Mutations in a minibinder modelled against an Aquabacterium response regulator

A valine, set between a proline and a leucine near the start of a helix, is the most distinctive residue of the site studied here on a response regulator from Aquabacterium sp. The binder is an 81-residue miniprotein. All structures and binding outcomes are computed predictions, with no measured affinities behind them.

Target sequence: MADRPTIVSGLTTAPALLDPAAVASPSAPEPGAGVGAEAANVEARRRVEGAVQVLLIEDLPRVQQILRDVVEEPSLYEVCAVADGEAQAIADFDRLQPHAVIIDLKLRQGSGLGFLQAVRARKLAVQPLLIVITNHALPVLETACRQAGADHFLDKSRDLGRLRGLMDQAFGRA

Starting binder sequence: EIGVYKDSEYYLILSPEKIGDNYIFRFEVRYGDEVKSLDIPLPKSEEEHEKIVEKSKKYLRRMSSEEAEEFVEFLLKLLNQ

Here is the predicted structure of the unmutated complex.
């Protein structure tokens, strides 16, 4: 039986994620949110030849192996690297230019959200497929991840079986 | 406002807030005398952000004590970057 939380009123210092541009609410479109950018991503993914290169971002070795087992398929999907922290994930992303990234939000160092924000800051003309998979799949975190450019937001305990299908659809391998 | 998880040393408080013409969802973590918060921008559509807030409240209310502690640890890592 889960304990129910008690509400306590209180507001404190401004958070690290509060972006002045988001508060100012300019009418300019968000990066990666436009119809043209989405269409370009879809087209680029359909043109990937050979094995799709996948970066895994996950800090627990047992989960790393589970994700690898779900993702890898000879000639179709190859895990090009596994990063257990945000800084390593950003370095691997820049070095390997993966076509897809599977992202756990909780990491040994930093967070998967920090990784998403770093990729968004690159302002890529064609973004890789970005799939968040997390044990903390609450809707407001999904909102933050999608605003940062995530294409999908999955619950690790329920949605592992959907992962391959989402990749197949995105890369035209169905 | 949504619940406080007072297991051991942490408290979790969630509030939708309006800043100017924008809405945020605030996670507030209390640890002793320290208070840290994470603000997540919400859609400007009132219907849309209210649904996100309501579903998030339901999710948080269903957490076990163990799940809530793990979630608070995650928020603390995110805030300490």
């Amino acid at each position: 039986m889960a304990d129910r939380p008690t509400i306590v009123s209180g507001l404190t210092t401004a958070p690290a994620l509060l972006d002045p541009a988001a508060v100012a609410s300019p009418s300019a479109p968000e990066p990666g949110a436009g119809v043209g950018a989405e269409a370009a991503n879809v087209e680029a993914r359909r043109r990937v030849e050979g094995a799709v290169q996948v970066l895994l971002i996950e800090d627990l070795p047992r989960v790393q192996q589970i994700l690898r087992d779900v993702v890898e398929e000879p000639s179709l999907y190859e895990v090009c690297a596994v990063a257990d922290g945000e800084a390593q994930a950003i370095a691997d992303f820049d070095r390997l230019q993966p076509h897809a990234v599977i992202i756990d939000l909780k990491l040994r160092q930093g967070s998967g959200l920090g990784f998403l924000q770093a990729v968004r800051a690159r302002k890529l003309a064609v973004q890789p497929l970005l799939i968040v998979i997390t044990n903390h799949a609450l809707p407001v975190l999904e909102t933050a991840c999608r605003q940062a450019g995530a294409d999908h937001f999955l619950d690790k305990s329920r949605d592992l079986g959907r992962l391959r299908g989402l990749m197949d659809q995105a890369f035209g391998r169905a | 406002e949504i619940g406080v998880y007072k297991d051991s040393e942490y408290y979790l408080i969630l509030s939708p807030e309006k800043i100017g013409d924008n809405y945020i969802f605030r996670f507030e973590v209390r640890y002793g005398d320290e208070v840290k918060s994470l603000d997540i921008p919400l859609p400007k559509s009132e219907e849309e952000h209210e649904k996100i807030v309501e579903k998030s409240k339901k999710y948080l209310r269903r957490m076990s004590s163990e799940e809530a502690e793990e979630f608070v640890e995650f928020l603390l890592k995110l805030l300490n970057q």

In the starting model, the binder's strands and first helix surround that valine, the target's Val140, while its second helix lies along the target's Leu105, Lys106, Leu113 and His136. Each mutant is made from the current lead, initially the starting binder, and compared with it.

The first mutant combines I2V, near the binder's N-terminus, with S65D in the second helix. Neither original residue holds a steady target contact. With these mutations, the complex is predicted to be about as stable as before. The pose shifts, but the new residues also lack steady contacts, which may explain the indifference. Neither is kept.

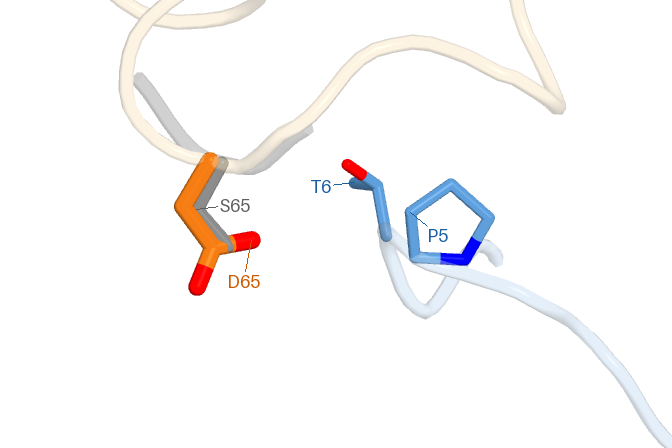
S65D near the target's Pro5 and Thr6, with the old side chain in gray, the new one in orange and target residues in blue. Only one of the repeated predictions is pictured each time, with dashes for its possible hydrogen bonds; only those that persist from model to model count as bonds in the text.

G3E changes the N-terminal loop and L79I the second helix, both at positions without steady target contact. This variant is predicted to engage the target more strongly, and it becomes the current lead. Ile79 grazes the target's Thr13, Glu3 has no steady partner, and the binder's Glu70 loses its packing on the target's His136 as the pose moves. These contacts do not explain the gain.

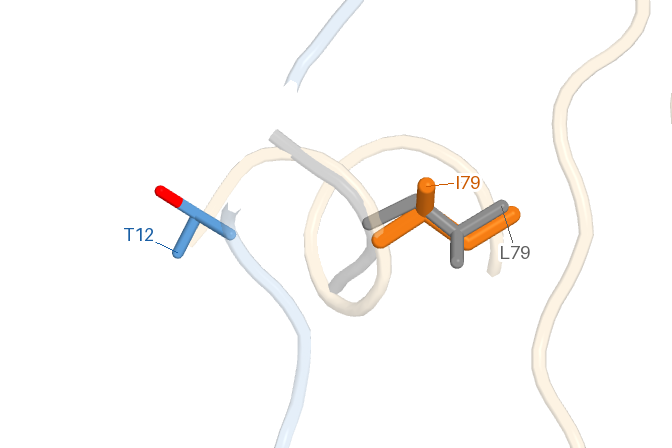
L79I beside the target's Thr12.

F74L replaces a second-helix ring that packs on the target's Leu105, Lys106 and His136. Its predicted effect is to boost binding, and it is carried forward. Leu74 keeps all three partners, while the shifted binder adds packing between its Ser37 and the target's Pro15 and a hydrogen bond between its Gln81 and the target's Gln117. A smaller, still hydrophobic side chain probably lets the helix settle more comfortably.

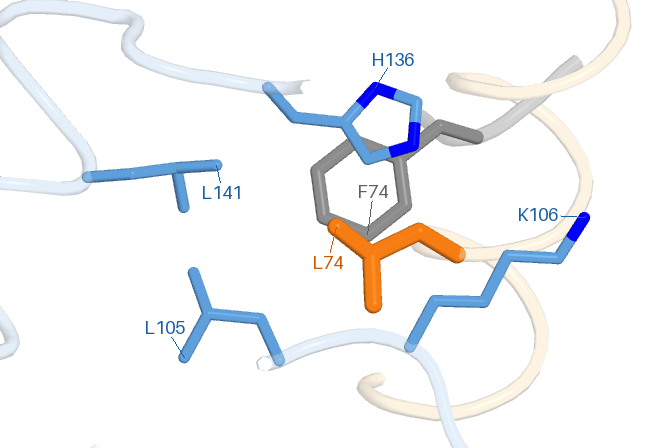
F74L among the target's Leu105, Lys106, His136 and Leu141.

V4Y alters a loop residue with no steady contact, and L78I a second-helix residue resting on the target's Leu113. The mutant is predicted to bind more tightly and becomes the current lead. Ile78 stays on Leu113, and Tyr4 finds no steady partner. The binder's Ser37 leaves the target's Pro15, but its Ile40 regains packing on the target's Ala144 and its Pro41 a backbone hydrogen bond to the target's Gln147. This reseating may account for the gain, though neither mutation can be credited alone.

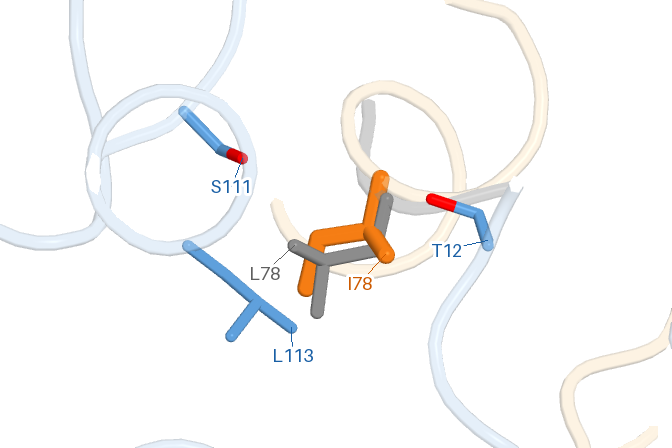
L78I near the target's Thr12, Ser111 and Leu113.

I52Q changes a first-helix residue that packs on the target's Pro139 and Val140. With this mutation, the complex is predicted to be far less stable, so Ile52 stays. Gln52 keeps Pro139 and hydrogen-bonds to the target's Thr143 but loses Val140, and the binder's contacts with the target's Ala144 and Gln147 disappear. A new polar bond apparently cannot replace hydrophobic cover over the valine.

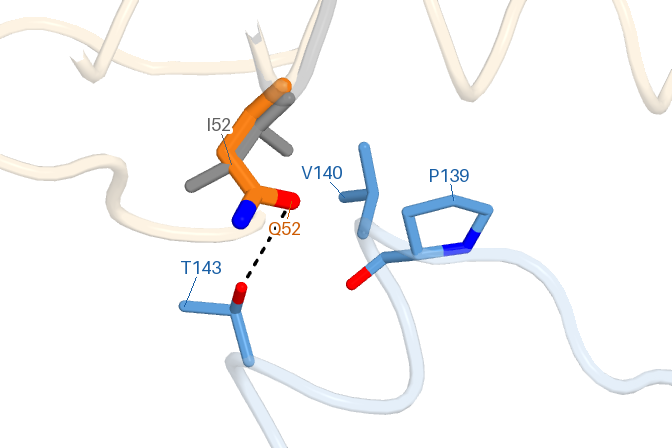
I52Q beside the target's Pro139, Val140 and Thr143.

L38F sits in the third strand, where Leu38 now has no steady contact, and E70D in the second helix, where Glu70 brushes the target's Lys106 and His136. The variant is predicted to engage the target about as strongly as the current lead and is set aside. Asp70 forms a salt bridge with Lys106, Phe38 has no steady partner, and packing on the target's Pro139 passes from the binder's Ile52 to its Tyr59. Competition from water may limit the salt bridge's value.

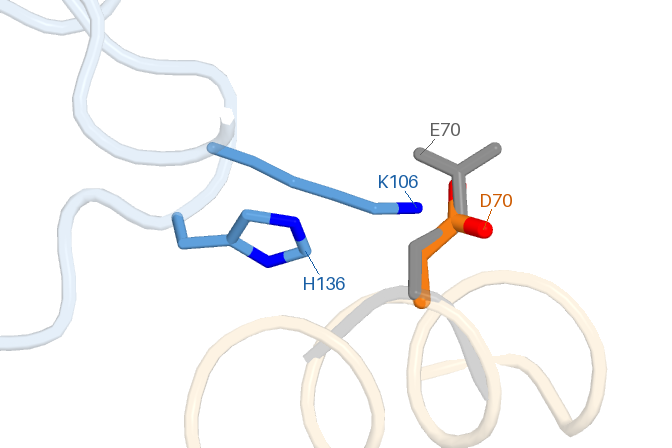
E70D facing the target's Lys106 and His136.

S37V changes a third-strand serine that has no steady contact in the current lead. It is predicted to leave binding much as it was, and is not kept. Val37 skims the target's loop from Thr13 to Ala16, probably too lightly to bury much nonpolar surface.

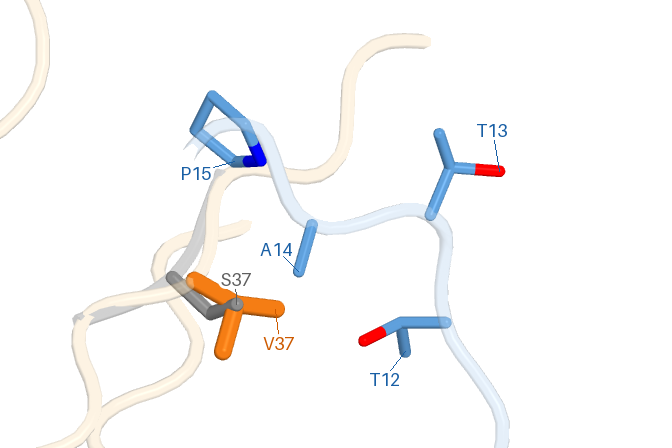
S37V along the target's Thr12, Thr13, Ala14 and Pro15.

I40Q replaces a third-strand residue packed on the target's Val140 and Ala144, and P43M a loop proline that grazes the target's Thr143. The mutant is predicted to bind far more weakly and is discarded. It cannot be placed reliably on the target, so its contacts are unknown. A polar amide against a hydrophobic patch is a plausible cause, but losing the proline may also loosen the loop.

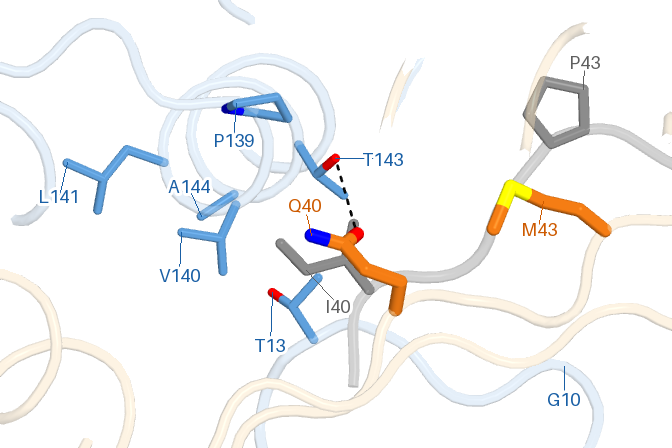
I40Q and P43M near the target's Val140, Thr143 and Ala144.

E48H changes a first-helix residue without steady contact, and I78S the residue on the target's Leu113. With both, the complex is predicted to be far less stable, and neither is kept. His48 has no steady partner, while Ser78 gives up Leu113 for a hydrogen bond to the target's Ser111. The binder's Leu74 also slips off the target's Lys106, although Tyr59 and Glu70 of the binder gain packing. Lost hydrophobic bulk at position 78 is the likelier cause, but it is not tested alone.

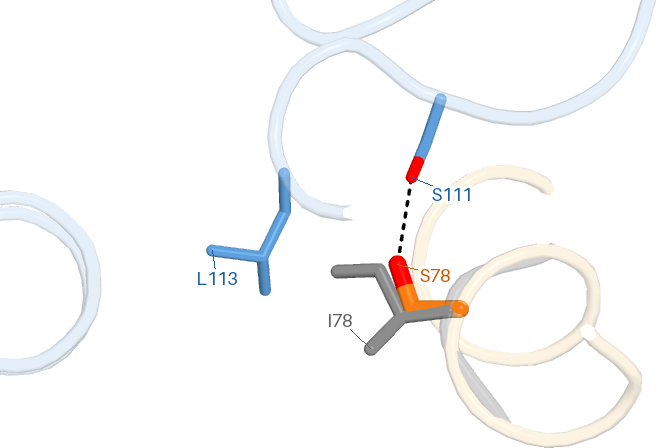
I78S beside the target's Ser111 and Leu113.

Y5F alters a loop residue with no steady contact, and F25A a second-strand ring packed on the target's Val140. This variant is predicted to engage the target more strongly and becomes the current lead. Phe5 has no steady partner, and Ala25 only grazes the valine. The binder's Ser37, Tyr59 and Glu70 gain packing on the target's Pro15, His136 and Lys106, respectively. Removing the ring may let the binder seat better, although the two mutations are not separated.

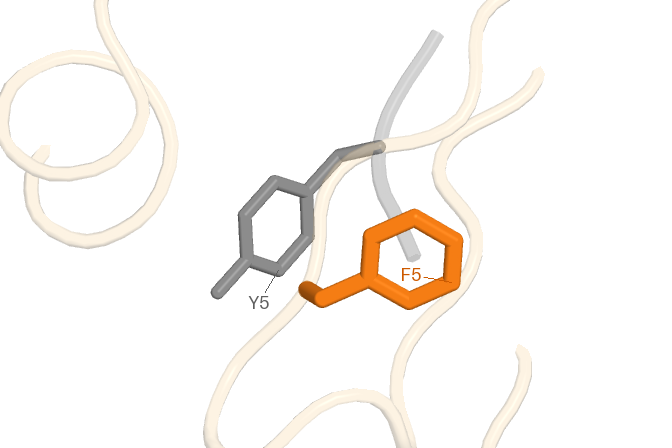
Y5F, with no target residue close enough to be drawn.

V35H changes a third-strand residue that brushes the target's Leu11 and Thr13, and L60W a first-helix residue packed on the target's Leu138. Their predicted effect is to reduce binding, and they are dropped. His35 grazes only Thr13, while Trp60 stays on Leu138 and is joined there by the binder's Phe27. The contacts offer no clear reason, though the large indole may crowd the site.

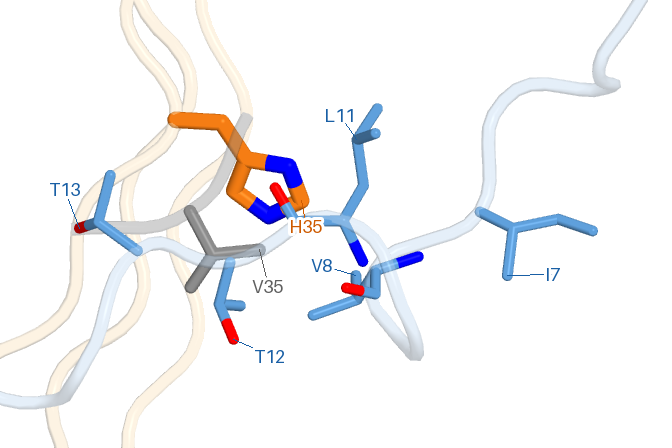
V35H near the target's Leu11, Thr12 and Thr13.

D39R replaces a third-strand residue lying on the target's Leu17, and L74K the leucine against the target's Leu105, Lys106 and His136. The mutant is predicted to bind far more weakly and is not retained. No reliable binding arrangement emerges. Lys74 would put a positive charge in a site suited to hydrophobic side chains, next to the target's own lysine, but the charge reversal at position 39 may contribute too.

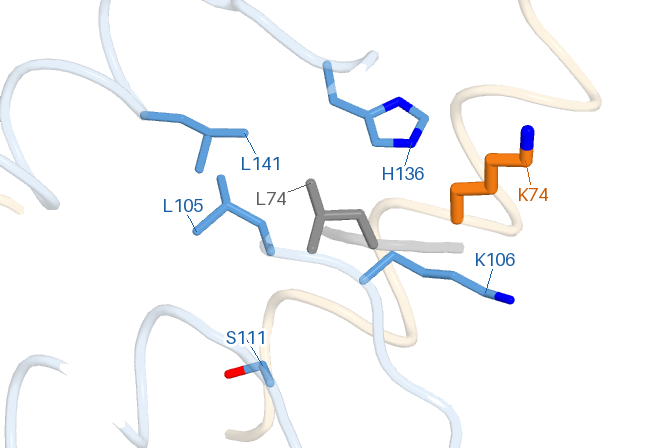
L74K among the target's Leu105, Lys106, His136 and Leu141.

I2T and S65E return to an N-terminal position and a second-helix position that lack steady contacts. With them, the complex is predicted to be about as stable as before, and the current lead stands. Neither new residue engages the target, and the binder's Pro41 loses its packing on the target's Val23. Both positions seem tolerant.

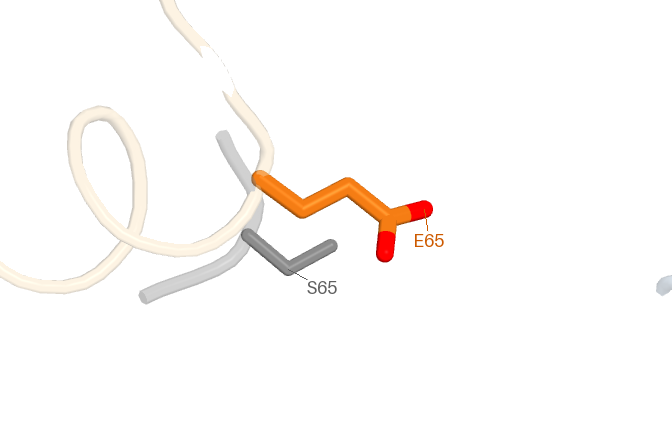
S65E, with no target residue close enough to be drawn.

Q81S shortens the binder's C-terminal residue, which lightly touches the target's Glu86, Ser111 and Gly114. The variant is predicted to engage the target about as strongly as the current lead and is not adopted. Ser81 grazes only Glu86, and the binder's Leu38 picks up the target's Leu18. The glutamine's glancing contacts probably contribute little.

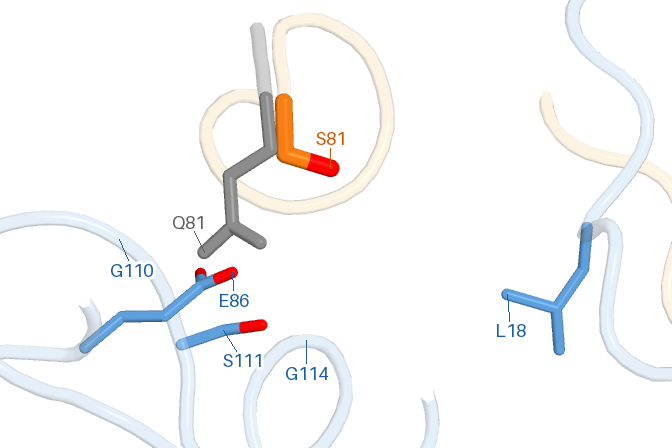
Q81S near the target's Glu86, Ser111 and Gly114.

Y59M is paired with the same Q81S. In the first helix, Tyr59 hydrogen-bonds to the backbone of the target's Asn135 and Ala137 and packs on its His136, Ala137 and Leu138. The pair is predicted to leave binding about as it was, and is not kept. Met59 retains only the packing on Ala137 and Leu138, and the binder's Ser37 loses the target's Pro15 and Ala16. Since Q81S alone is neutral, nonpolar contact appears to suffice at position 59.

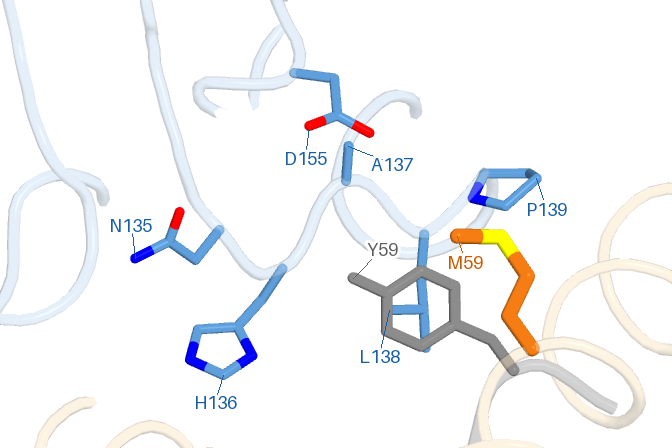
Y59M against the target's loop from Asn135 to Pro139.

E3F changes an N-terminal residue with no steady contact, and M63S a loop methionine that brushes the target's His136 and Leu138. Predicted binding is on par with the current lead, which stays. Phe3 grazes the target's Thr6 and Ser63 has no steady partner, so one marginal contact seems merely to replace another.

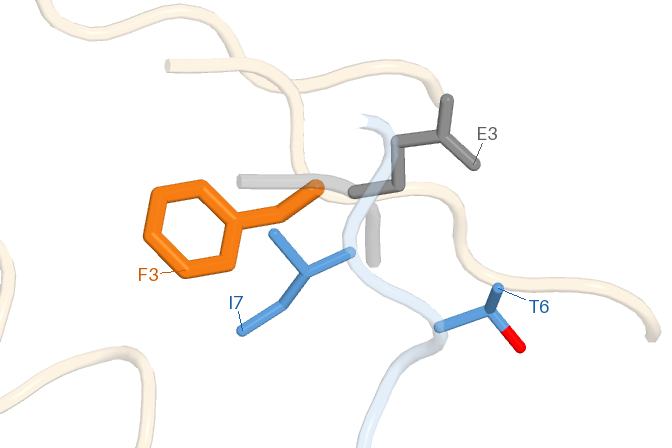
E3F beside the target's Thr6 and Ile7.

R61A removes a first-helix side chain without steady contact, and E70S replaces the glutamate packed on the target's Lys106. With both, the complex is predicted to be about as stable as before, and neither is carried forward. Ala61 has no steady partner, while Ser70 hydrogen-bonds to the target's Lys106 and His136. The binder's Ser37 and Ser56 lose their contacts with the target's Ala16 and Leu138, respectively. A negative charge seems unnecessary at position 70.

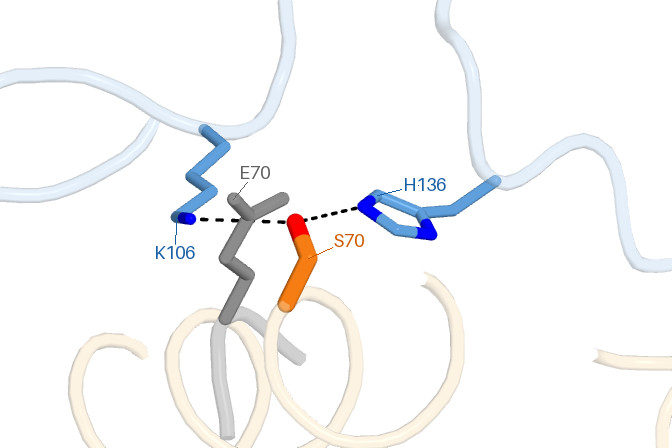
E70S facing the target's Lys106 and His136.

I52V and S56T both lie in the first helix. Ile52 packs on the target's Pro139 and Val140, while Ser56 packs on the target's Leu138 and Val140 and hydrogen-bonds to the valine's backbone. The variant is predicted to engage the target less strongly and is rejected. Val52 keeps both partners, and Thr56 keeps Val140 but loses Leu138. Despite some new packing elsewhere, the binder loses the target's Ala144 and Gln147, as with I52Q, and its Tyr59 leaves the target's His136. Either side chain may disturb a close fit around the valine.

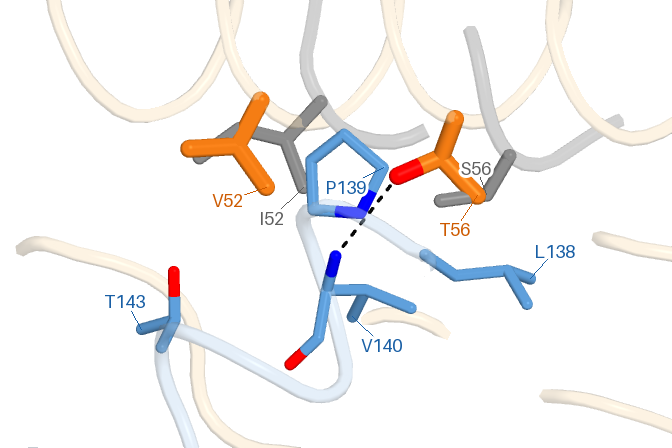
I52V and S56T near the target's Leu138, Pro139, Val140 and Thr143.

The best design overall carries G3E, V4Y, Y5F, F25A, F74L, L78I and L79I. It is predicted to bind far better than the starting binder, and its interface is modelled with confidence.

Final binder sequence: EIEYFKDSEYYLILSPEKIGDNYIARFEVRYGDEVKSLDIPLPKSEEEHEKIVEKSKKYLRRMSSEEAEEFVELLLKIINQ

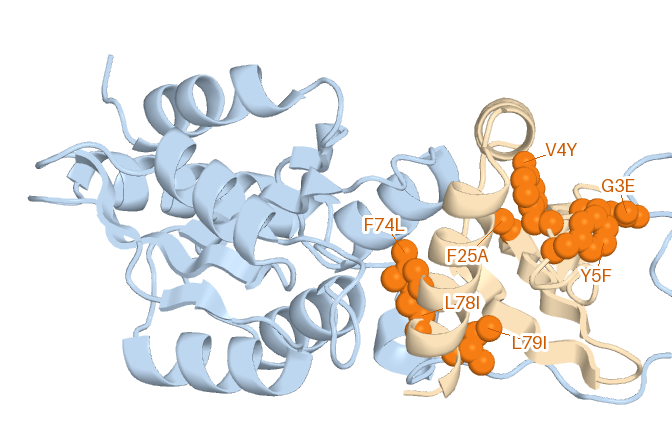
The whole final complex, with the target in pale blue, the binder in pale orange and side chains that differ from the start as orange spheres.

The predictions favor a binder that covers two largely hydrophobic patches. Around the target's Val140, they favor isoleucine at binder positions 40 and 52, a small hydrogen-bonding serine at 56, and the Pro41 backbone within reach of the target's Gln147. Alanine suffices at binder position 25, and tyrosine or methionine serves at 59. On the second patch, they favor leucine over phenylalanine at binder position 74, against the target's Leu105, Lys106 and His136, and an aliphatic residue at 78, against the target's Leu113. The binder's Phe71, never varied, packs on the target's His136, Leu138 and Leu141. Binder positions 2, 65, 70 and 81 tolerate the substitutions tried.

The predictions argue against polar or charged side chains at binder positions 40, 52, 74 and 78, even where they add a hydrogen bond, although only position 52 is tested with such a change alone. They also disfavor the pairs V35H with L60W and I52V with S56T. Well-fitted hydrophobic packing appears to matter more to this target than additional polar bonds.